# Antibody substitutions against a Thermococcus AsnC/Lrp protein

The target was an AsnC/Lrp transcription regulator ligand-binding domain protein from Thermococcus: MKSILLIRGFRGCEKFIDYYLKIHSFPKEIFLVEGEYNIIAEIEYEDYESFKKLVSELCKLHEVSKITILNVKNLS

The starting antibody Fv was: VH: EVQLQESGPGLAKPSQTLSLTCSVTGSSITSDYWNWIRKFPGNKLEYMGYISSSGSTYYNPSLKSQISITRDTSKNHYYLQLNSVTTEDTATYYCAREIITQMGLDVWGTGTTVTVSS VL: DIVLTQSPASLPVSLGQRATISCRASKSVTQNGTSFLHWYQQKPGQPPKPLIYLASKLASGVPARFSGSGSGTDFTLNIHPVEEEDAATYYCQHSFSAPETFGGGTKLEIK

Predicted starting complex, target first:
């Protein structure tokens, strides 16, 4: 399963996002962007409950103001 | 083995711009986080800011109007620029690497002392 | 800004004894069981050397006589047994939020 997180946070928050993704061993790519959001994270996971737990932890960071989740659909 | 070495002027005058270089060997500055810290007379440490693996920067708000951190990935160097210095910027300046899974400063340069006086 | 207060400022200790250094944060630096607090050793004429990261984890090459503990706002660096080479200034630092800050330092002296 794959999801894209659109993250709005204060400058420097990408370091905490990077930390949490690495310690939870999620296969991911992180992009710094300009616009309404300043971080895009592409995350692969096997278990939806583990993914929900990660998103919950990220939402608790005081430097993160908004997270929007885009679930990637498989096209067949 | 990762090594960091600061270089720059030993002396600056008030109102000048201070420019320092951190030369990095043993690791690419396109990985991890690359920081500047300074130590004042009286042994107080101040965190100044970083440049990330992707080139994005963070600056301590207390320095935001003065500080700029840049890099040259082809030389594997990163730089500190501090504008409009005063005698209160007299310090030993350190560059340091931060490995994200540790969130701490795991390798430091040897430091370069800058005295700001008229 | 989170203020880190170290105590004592100066710590004389005899060889072979235990040295205990305190770092107190003005706000919790712990989230989800992880404490974003680090310890460094600095000897005169040298850069700081990492000792402990994430409150209790030993940095590479650091002897086991160094240990860190604590959570929330109260943290401790312990050195036991103290050896001659441990004469240095010790700093705590947090990376919990921007800006990161350092404690004021504790000078360990061998008496």
């Amino acid at each position: 399963m794959k999801s894209i997180l659109l993250i709005r946070g204060f400058r420097g928050c990408e370091k905490f996002i990077d930390y949490y993704l690495k310690i939870h061993s999620f296969p991911k790519e992180i992009f710094l962007v300009e616009g309404e959001y300043n971080i895009i994270a592409e995350i692969e996971y096997e278990d939806y409950e583990s993914f929900k737990k990660l998103v919950s932890e990220l939402c608790k960071l005081h430097e993160v103001s908004k997270i929007t989740i885009l679930n990637v659909k498989n096209l067949s | 083995e990762v090594q960091l070495q600061e270089s720059g002027p030993g002396l600056a005058k008030p109102s000048q711009t201070l420019s320092l270089t951190c030369s990095v060997t043993g690791s690419s500055i396109t990985s991890d986080y690359w920081n500047w810290i300074r130590k004042f007379p009286g042994n107080k440490l101040e965190y100044m800011g970083y440049i990330s693996s992707s080139g994005s920067t963070y600056y301590n708000p207390s320095l935001k109007s003065q500080i700029s951190i840049t890099r040259d990935t082809s030389k594997n160097h990163y730089y500190l620029q501090l504008n409009s210095v005063t005698t209160e910027d007299t310090a030993t300046y350190y560059c340091a690497r931060e490995i994200i899974t540790q969130m701490g400063l795991d390798v430091w340069g040897t430091g370069t002392t800058v005295t700001v006086s008229s | 800004d989170i203020v880190l207060t170290q105590s004592p400022a100066s710590l004389p200790v005899s060889l072979g004894q235990r040295a205990t250094i305190s770092c107190r944060a003005s706000k919790s630096v712990t989230q989800n069981g992880t404490s974003f607090l680090h310890w460094y050793q600095q000897k005169p004429g040298q850069p700081p050397k990492p000792l402990i990261y994430l409150a209790s984890k030993l940095a590479s090459g650091v002897p086991a006589r160094f240990s860190g503990s604590g959570s929330g706002t109260d943290f401790t660096l312990n050195i036991h047994p103290v050896e001659e080479e441990d004469a240095a200034t010790y700093y705590c630092q947090h990376s919990f939020s921007a800006p990161e800050t350092f404690g004021g330092g504790t000078k360990l002296e061998i008496k």

Numbering is sequential along each chain. Antibody residues are marked VH or VL, and unmarked residues belong to the target.

The site centered on the helix running through E14, K15, D18, Y19 and K22. K15 lay against VH Y33 and VH Y50 and formed salt bridges with VH E98 and VL E100. CDR-H2 also reached R11 and L32, while VL loops met E57, H62 and E63. All structures and binding changes here were computed, and none was checked by experiment. Each design was built on the best so far, the incumbent, and only improvements were kept.

Design 1. VH T101A + VL A98K changed a threonine resting on K22 and an alanine whose backbone hydrogen-bonded to E63. The pair was predicted to destabilize the complex severely. No reliable binding pose emerged, so the cause remained unclear.

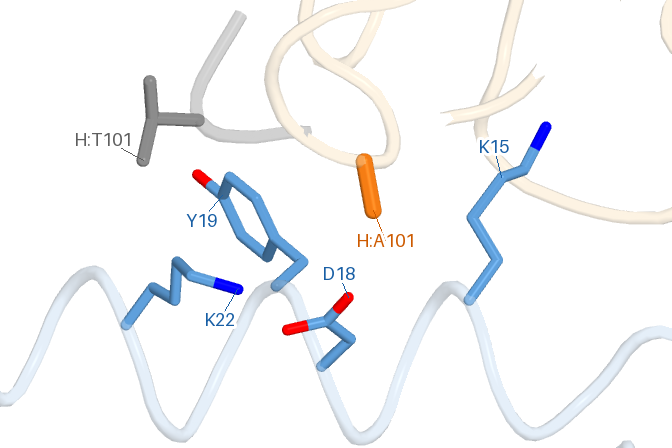
VH T101A, overlaid on the earlier pose near Y19 and K22, with the old side chain gray, the new one orange and target residues blue. Here and below, any dashes link polar atoms that lie close in one sampled model; the text follows the consensus of the predictions, so the two can differ.

Design 2. VH T101K + VL T34H replaced the threonine against K22 and another that grazed Y19. It ranked worse. VL H34 reached I23, but VH K101 only brushed Y19, and the backbone bond to E63 disappeared. Repulsion between the new lysine and K22 may have contributed.

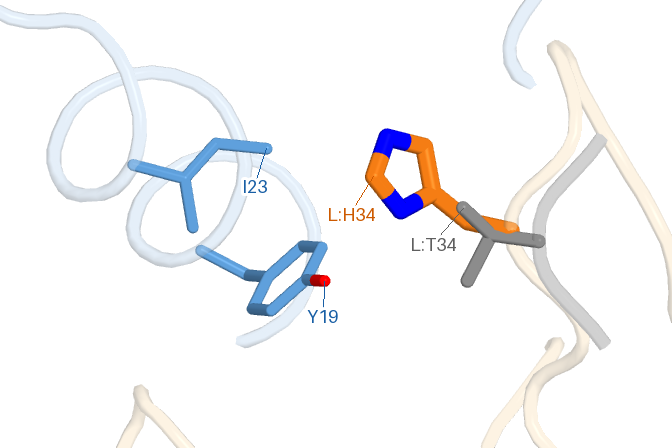
VL T34H beside Y19 and I23.

Design 3. VH T101F + VH M103I altered the K22 contact and a methionine spanning K15, F16 and Y19. The predicted loss was large. VH F101 still met K22, VH I103 kept only Y19, and VL S97 left H62. The reshaped CDR-H3 may have fitted the helix poorly, though neither substitution was tested alone.

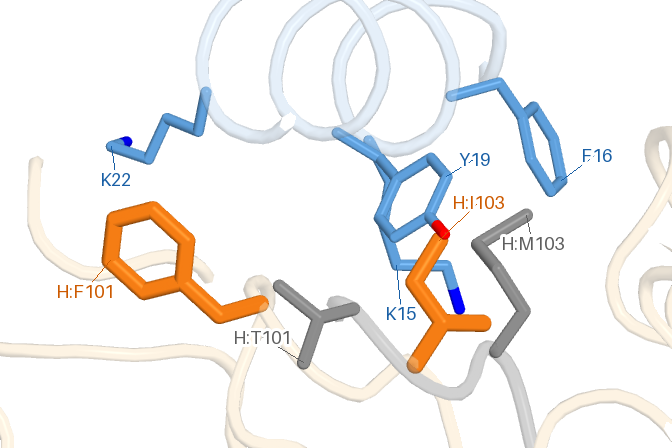
VH T101F + VH M103I with K15, F16, Y19 and K22.

Design 4. VH Y33V + VH E98G removed a tyrosine that flanked K15 and hydrogen-bonded to D18, along with a glutamate paired with K15. This design was predicted to bind far worse. It had no dependable pose, plausibly because K15 lost both aromatic cover and a countercharge.

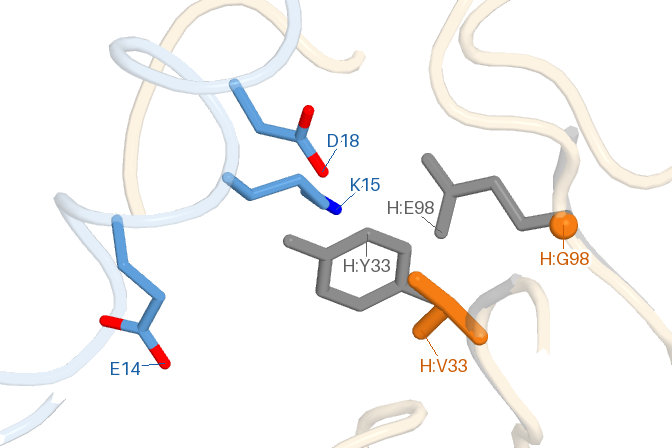
VH Y33V + VH E98G, overlaid on the earlier pose near E14, K15 and D18.

Design 5. VH S56N + VL N32Q enlarged a serine contacting E14 and L32 and an asparagine against E57. Predicted binding was essentially unchanged. VL Q32 hydrogen-bonded to the E57 backbone and VL Q31 to H62, but bonds to E14 and E63 vanished, suggesting an even trade.

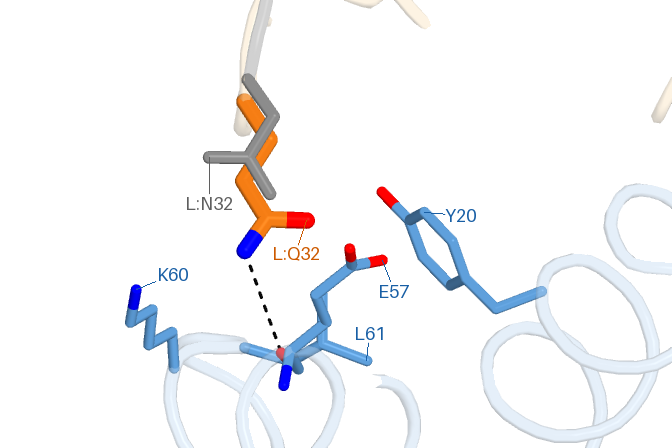
VL N32Q near Y20, E57, K60 and L61, with the old binder overlaid on the new pose.

Design 6. VH M103F + VL E100I replaced the methionine across K15, F16 and Y19 and the VL glutamate paired with K15. The combination was predicted to be very harmful. The antibody could not be placed reliably; perhaps a rigid ring did not fit where the flexible methionine had.

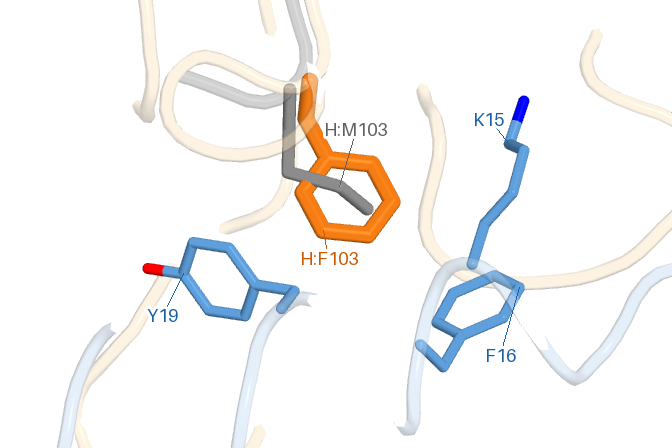
VH M103F with K15, F16 and Y19.

Design 7. VH S54R + VL F96A changed a CDR-H2 serine that skimmed L32 and a CDR-L3 ring against H62. It ranked better and became the incumbent. VH R54 formed salt bridges with E14 and D18 and lay along I30 and L32. VL A96 gave up H62, while VL N32 gained a hydrogen bond to Y20. Arginine seemed suited to this acidic patch with its hydrophobic edge, although the gain belonged to the pair.

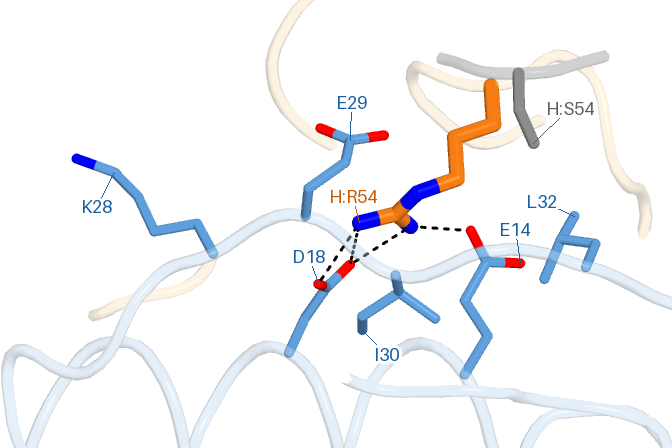
VH S54R among E14, D18, I30 and L32.

Design 8. VH Y58H + VL S97W exchanged a tyrosine over R11 and G12 and a serine just reaching F16 and E63. The ranking hardly moved. VL W97 met H62, but VH H58 kept only R11, and backbone bonds to R11 and E63 were lost, probably offsetting the new packing.

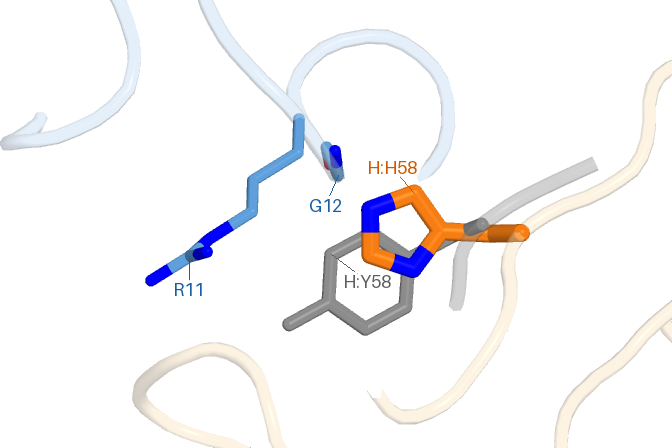
VH Y58H beside R11 and G12.

Design 9. VH T57A + VL N32Q changed a threonine whose backbone bonded to R11 and an asparagine contacting Y20 and E57. The pair was predicted to be harmless, without being helpful. VL Q32 traded Y20 for a bond to the E57 backbone, VH A57 left R11, and VH S56 released E14. Those lost bonds were apparently replaceable.

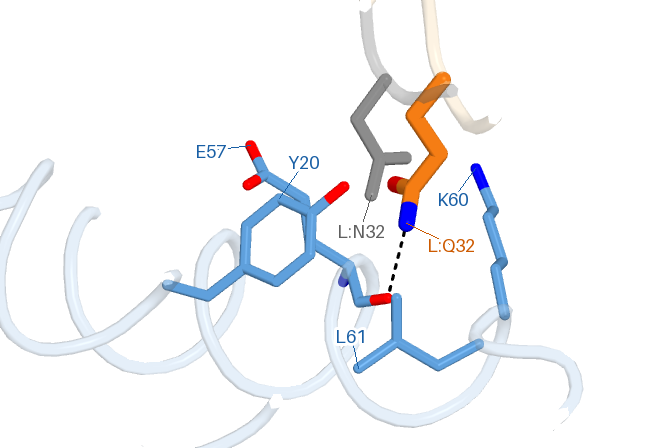
VL N32Q with Y20, E57, K60 and L61.

Design 10. VH Y33S + VL A96V replaced the tyrosine against K15 and D18 and an alanine marginally touching F16. A large predicted loss followed, with no trustworthy pose. Serine retained a hydroxyl but was probably too short to reach D18 or cover K15.

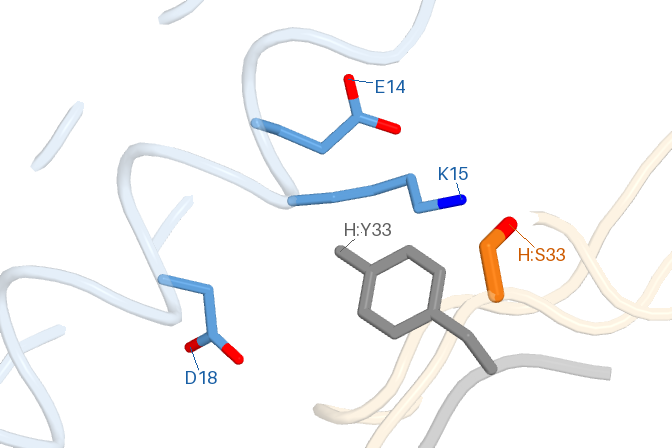
VH Y33S near E14, K15 and D18.

Design 11. VH I100V + VL S97D changed an isoleucine among K15, D18, Y19 and K22 and the serine near F16 and E63. It ranked about the same. VH V100 retained the same neighbors, suggesting that valine sufficed. VL D97 hydrogen-bonded to H62, but its charge sat close to E63, which may have cancelled the benefit.

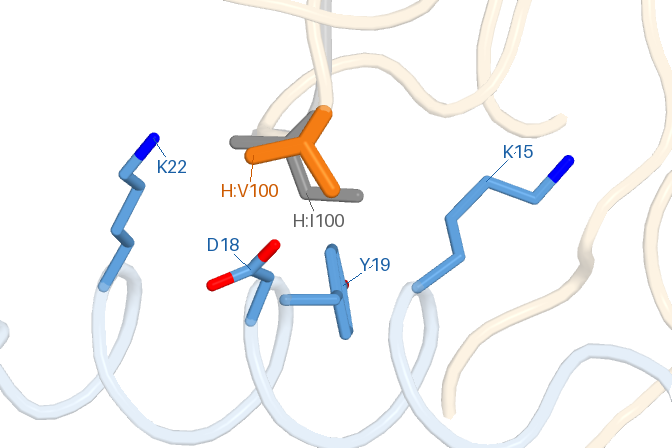
VH I100V among K15, D18, Y19 and K22.

Design 12. VL F36Y + VL L54I altered a ring against Y19 and a leucine at that residue's fringe. The design was predicted to bind worse. VL Y36 hydrogen-bonded to Y19 and Y20, yet VL I54 made no lasting contact, and some packing against K15, Y20 and L32 disappeared. Accommodating the hydroxyl may have shifted the interface.

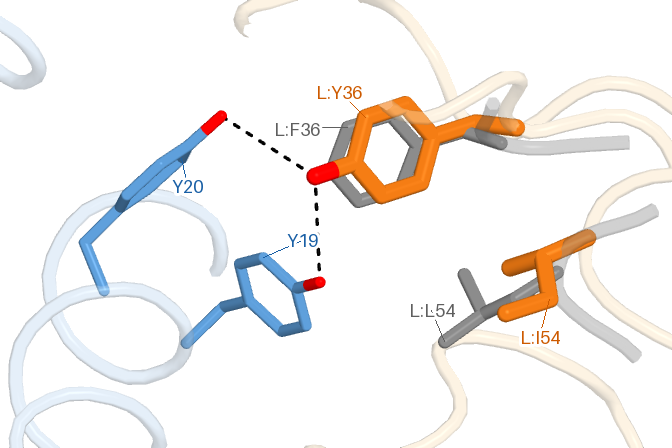
VL F36Y + VL L54I beside Y19 and Y20.

Design 13. VH Y33I + VH R54A replaced the tyrosine on K15 and D18 and the arginine bridging E14 and D18. It ranked far worse. No convincing pose remained, plausibly because D18 had lost its polar partners.

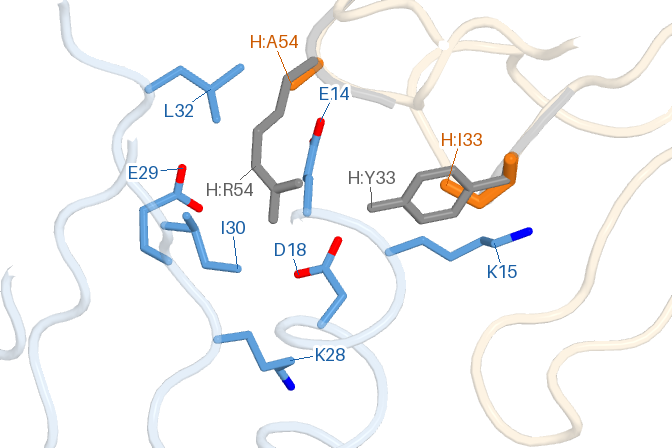
VH Y33I + VH R54A, overlaid on the earlier pose near E14, K15, D18, I30 and L32.

Design 14. VH Y50W + VL S97R enlarged a tyrosine against K15 and the serine bordering F16 and E63. The pair was predicted to stabilize the complex and was carried forward. VH W50 covered G12 as well as K15, VL R97 hydrogen-bonded to H62, and VH Y47 bonded to K15. The broader ring and a positive charge near E63 could each have helped.

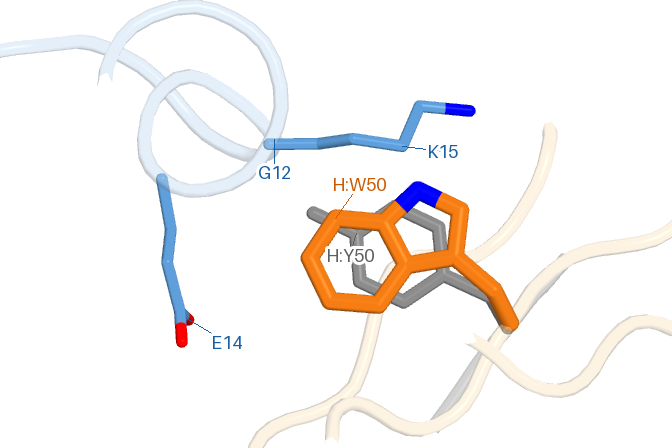
VH Y50W with G12, E14 and K15.

Design 15. VH M103V + VL E100A shortened the methionine across K15, F16 and Y19 and a glutamate paired with K15. The predicted effect was neutral, so the incumbent stayed. VH V103 touched only Y19, and VL A100 had no stable partner. This salt bridge seemed dispensable here, perhaps because VH E98 still balanced K15.

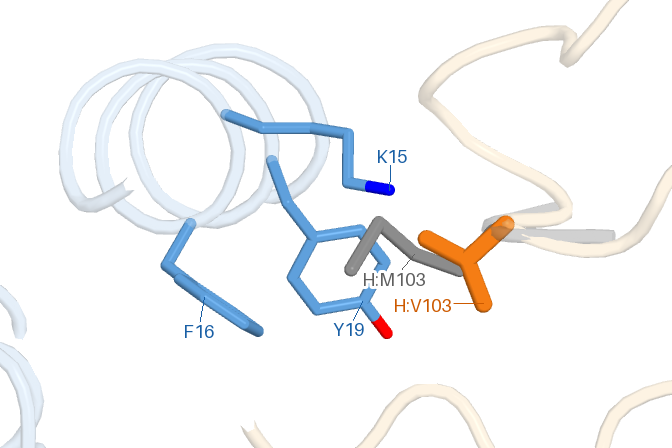
VH M103V with K15, F16 and Y19.

Design 16. VH E98N + VL F36A changed the VH glutamate paired with K15 and the ring on Y19. It was predicted to bind much worse. VH N98 still hydrogen-bonded to K15, VL A36 lost contact, and VL N32 lost its bond to Y20. The missing charge, the missing ring or both were likely responsible.

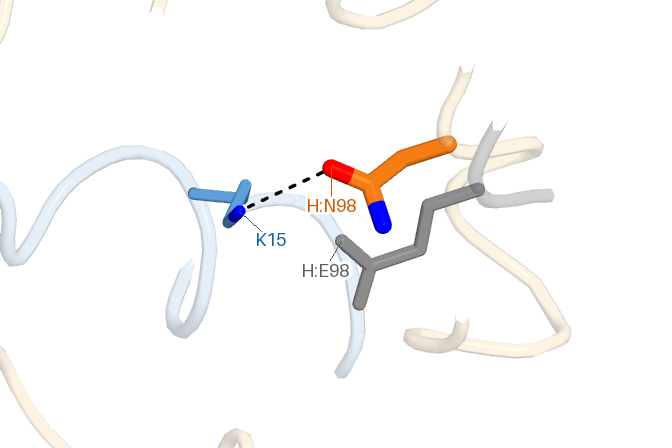
VH E98N beside K15.

Design 17. VH E98Q + VH T101V swapped the residues contacting K15 and K22 for others of similar shape. The predicted loss was severe, and no credible pose was found. With size preserved, the glutamate's charge or the threonine's hydroxyl probably mattered.

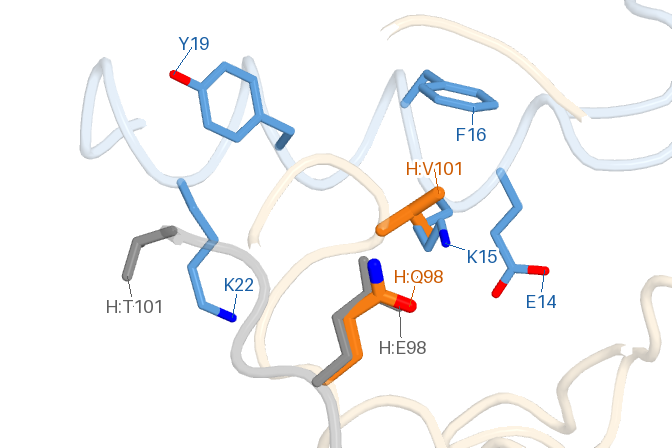
VH E98Q + VH T101V, overlaid on the earlier pose near K15, Y19 and K22.

Design 18. VH Y58F + VL P99R changed the tyrosine over R11 and G12 and a CDR-L3 proline with no persistent target contact. The pair brought a predicted gain and was kept. VH F58 held the same neighbors, VH T57 hydrogen-bonded to R11, and VL Q31 reached L61, while VH Y47 released K15. VL R99 also stayed clear of the target, so the benefit may have come indirectly, through loop adjustment.

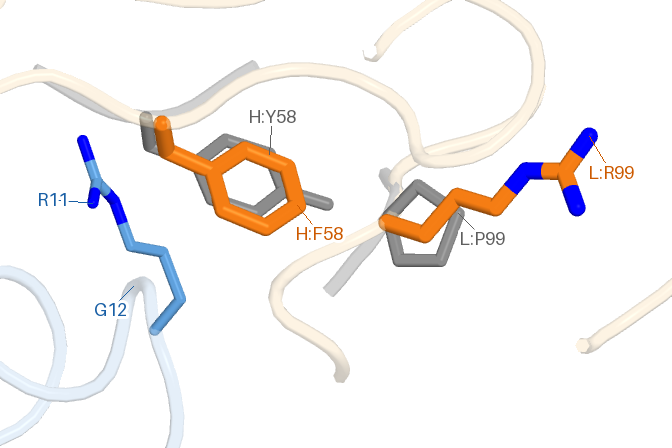
VH Y58F + VL P99R, shown with R11 and G12.

Design 18 was the best overall and ranked far better than the start, with a confidently predicted interface. It carried VH Y50W + VH S54R + VH Y58F + VL F96A + VL S97R + VL P99R.

Its sequence was: VH: EVQLQESGPGLAKPSQTLSLTCSVTGSSITSDYWNWIRKFPGNKLEYMGWISSRGSTFYNPSLKSQISITRDTSKNHYYLQLNSVTTEDTATYYCAREIITQMGLDVWGTGTTVTVSS VL: DIVLTQSPASLPVSLGQRATISCRASKSVTQNGTSFLHWYQQKPGQPPKPLIYLASKLASGVPARFSGSGSGTDFTLNIHPVEEEDAATYYCQHSARARETFGGGTKLEIK

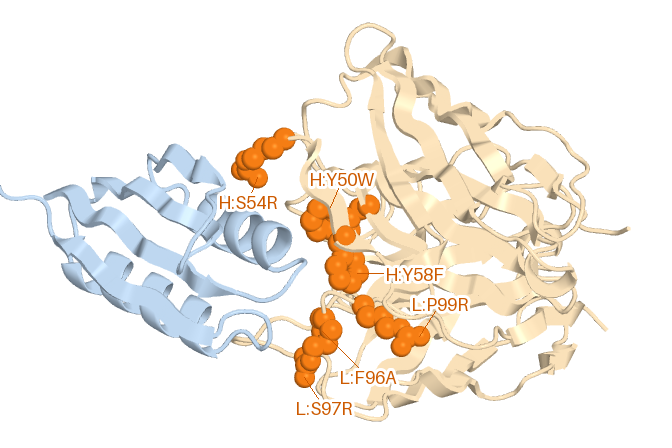
The final complex, with the target pale blue, the antibody pale orange and side chains differing from the start as orange spheres.

The predictions favored enclosing K15 with a tyrosine at VH 33, a broad aromatic at VH 50 and a glutamate at VH 98. Around that core, they favored arginine at VH 54 for E14 and D18, arginine at VL 97 for H62, and phenylalanines at VH 58 and VL 36 for R11 and Y19, respectively. Aliphatic side chains suited VH 100 and VH 103, with valine tolerated at each, and the VL E100 salt bridge appeared optional.

The predictions argued against replacing VH Y33, VH E98, VH T101 or VL F36, since every design that did so ranked worse, as did those with phenylalanine or isoleucine at VH 103. Because substitutions always came in pairs, each of these single-position preferences remained an inference.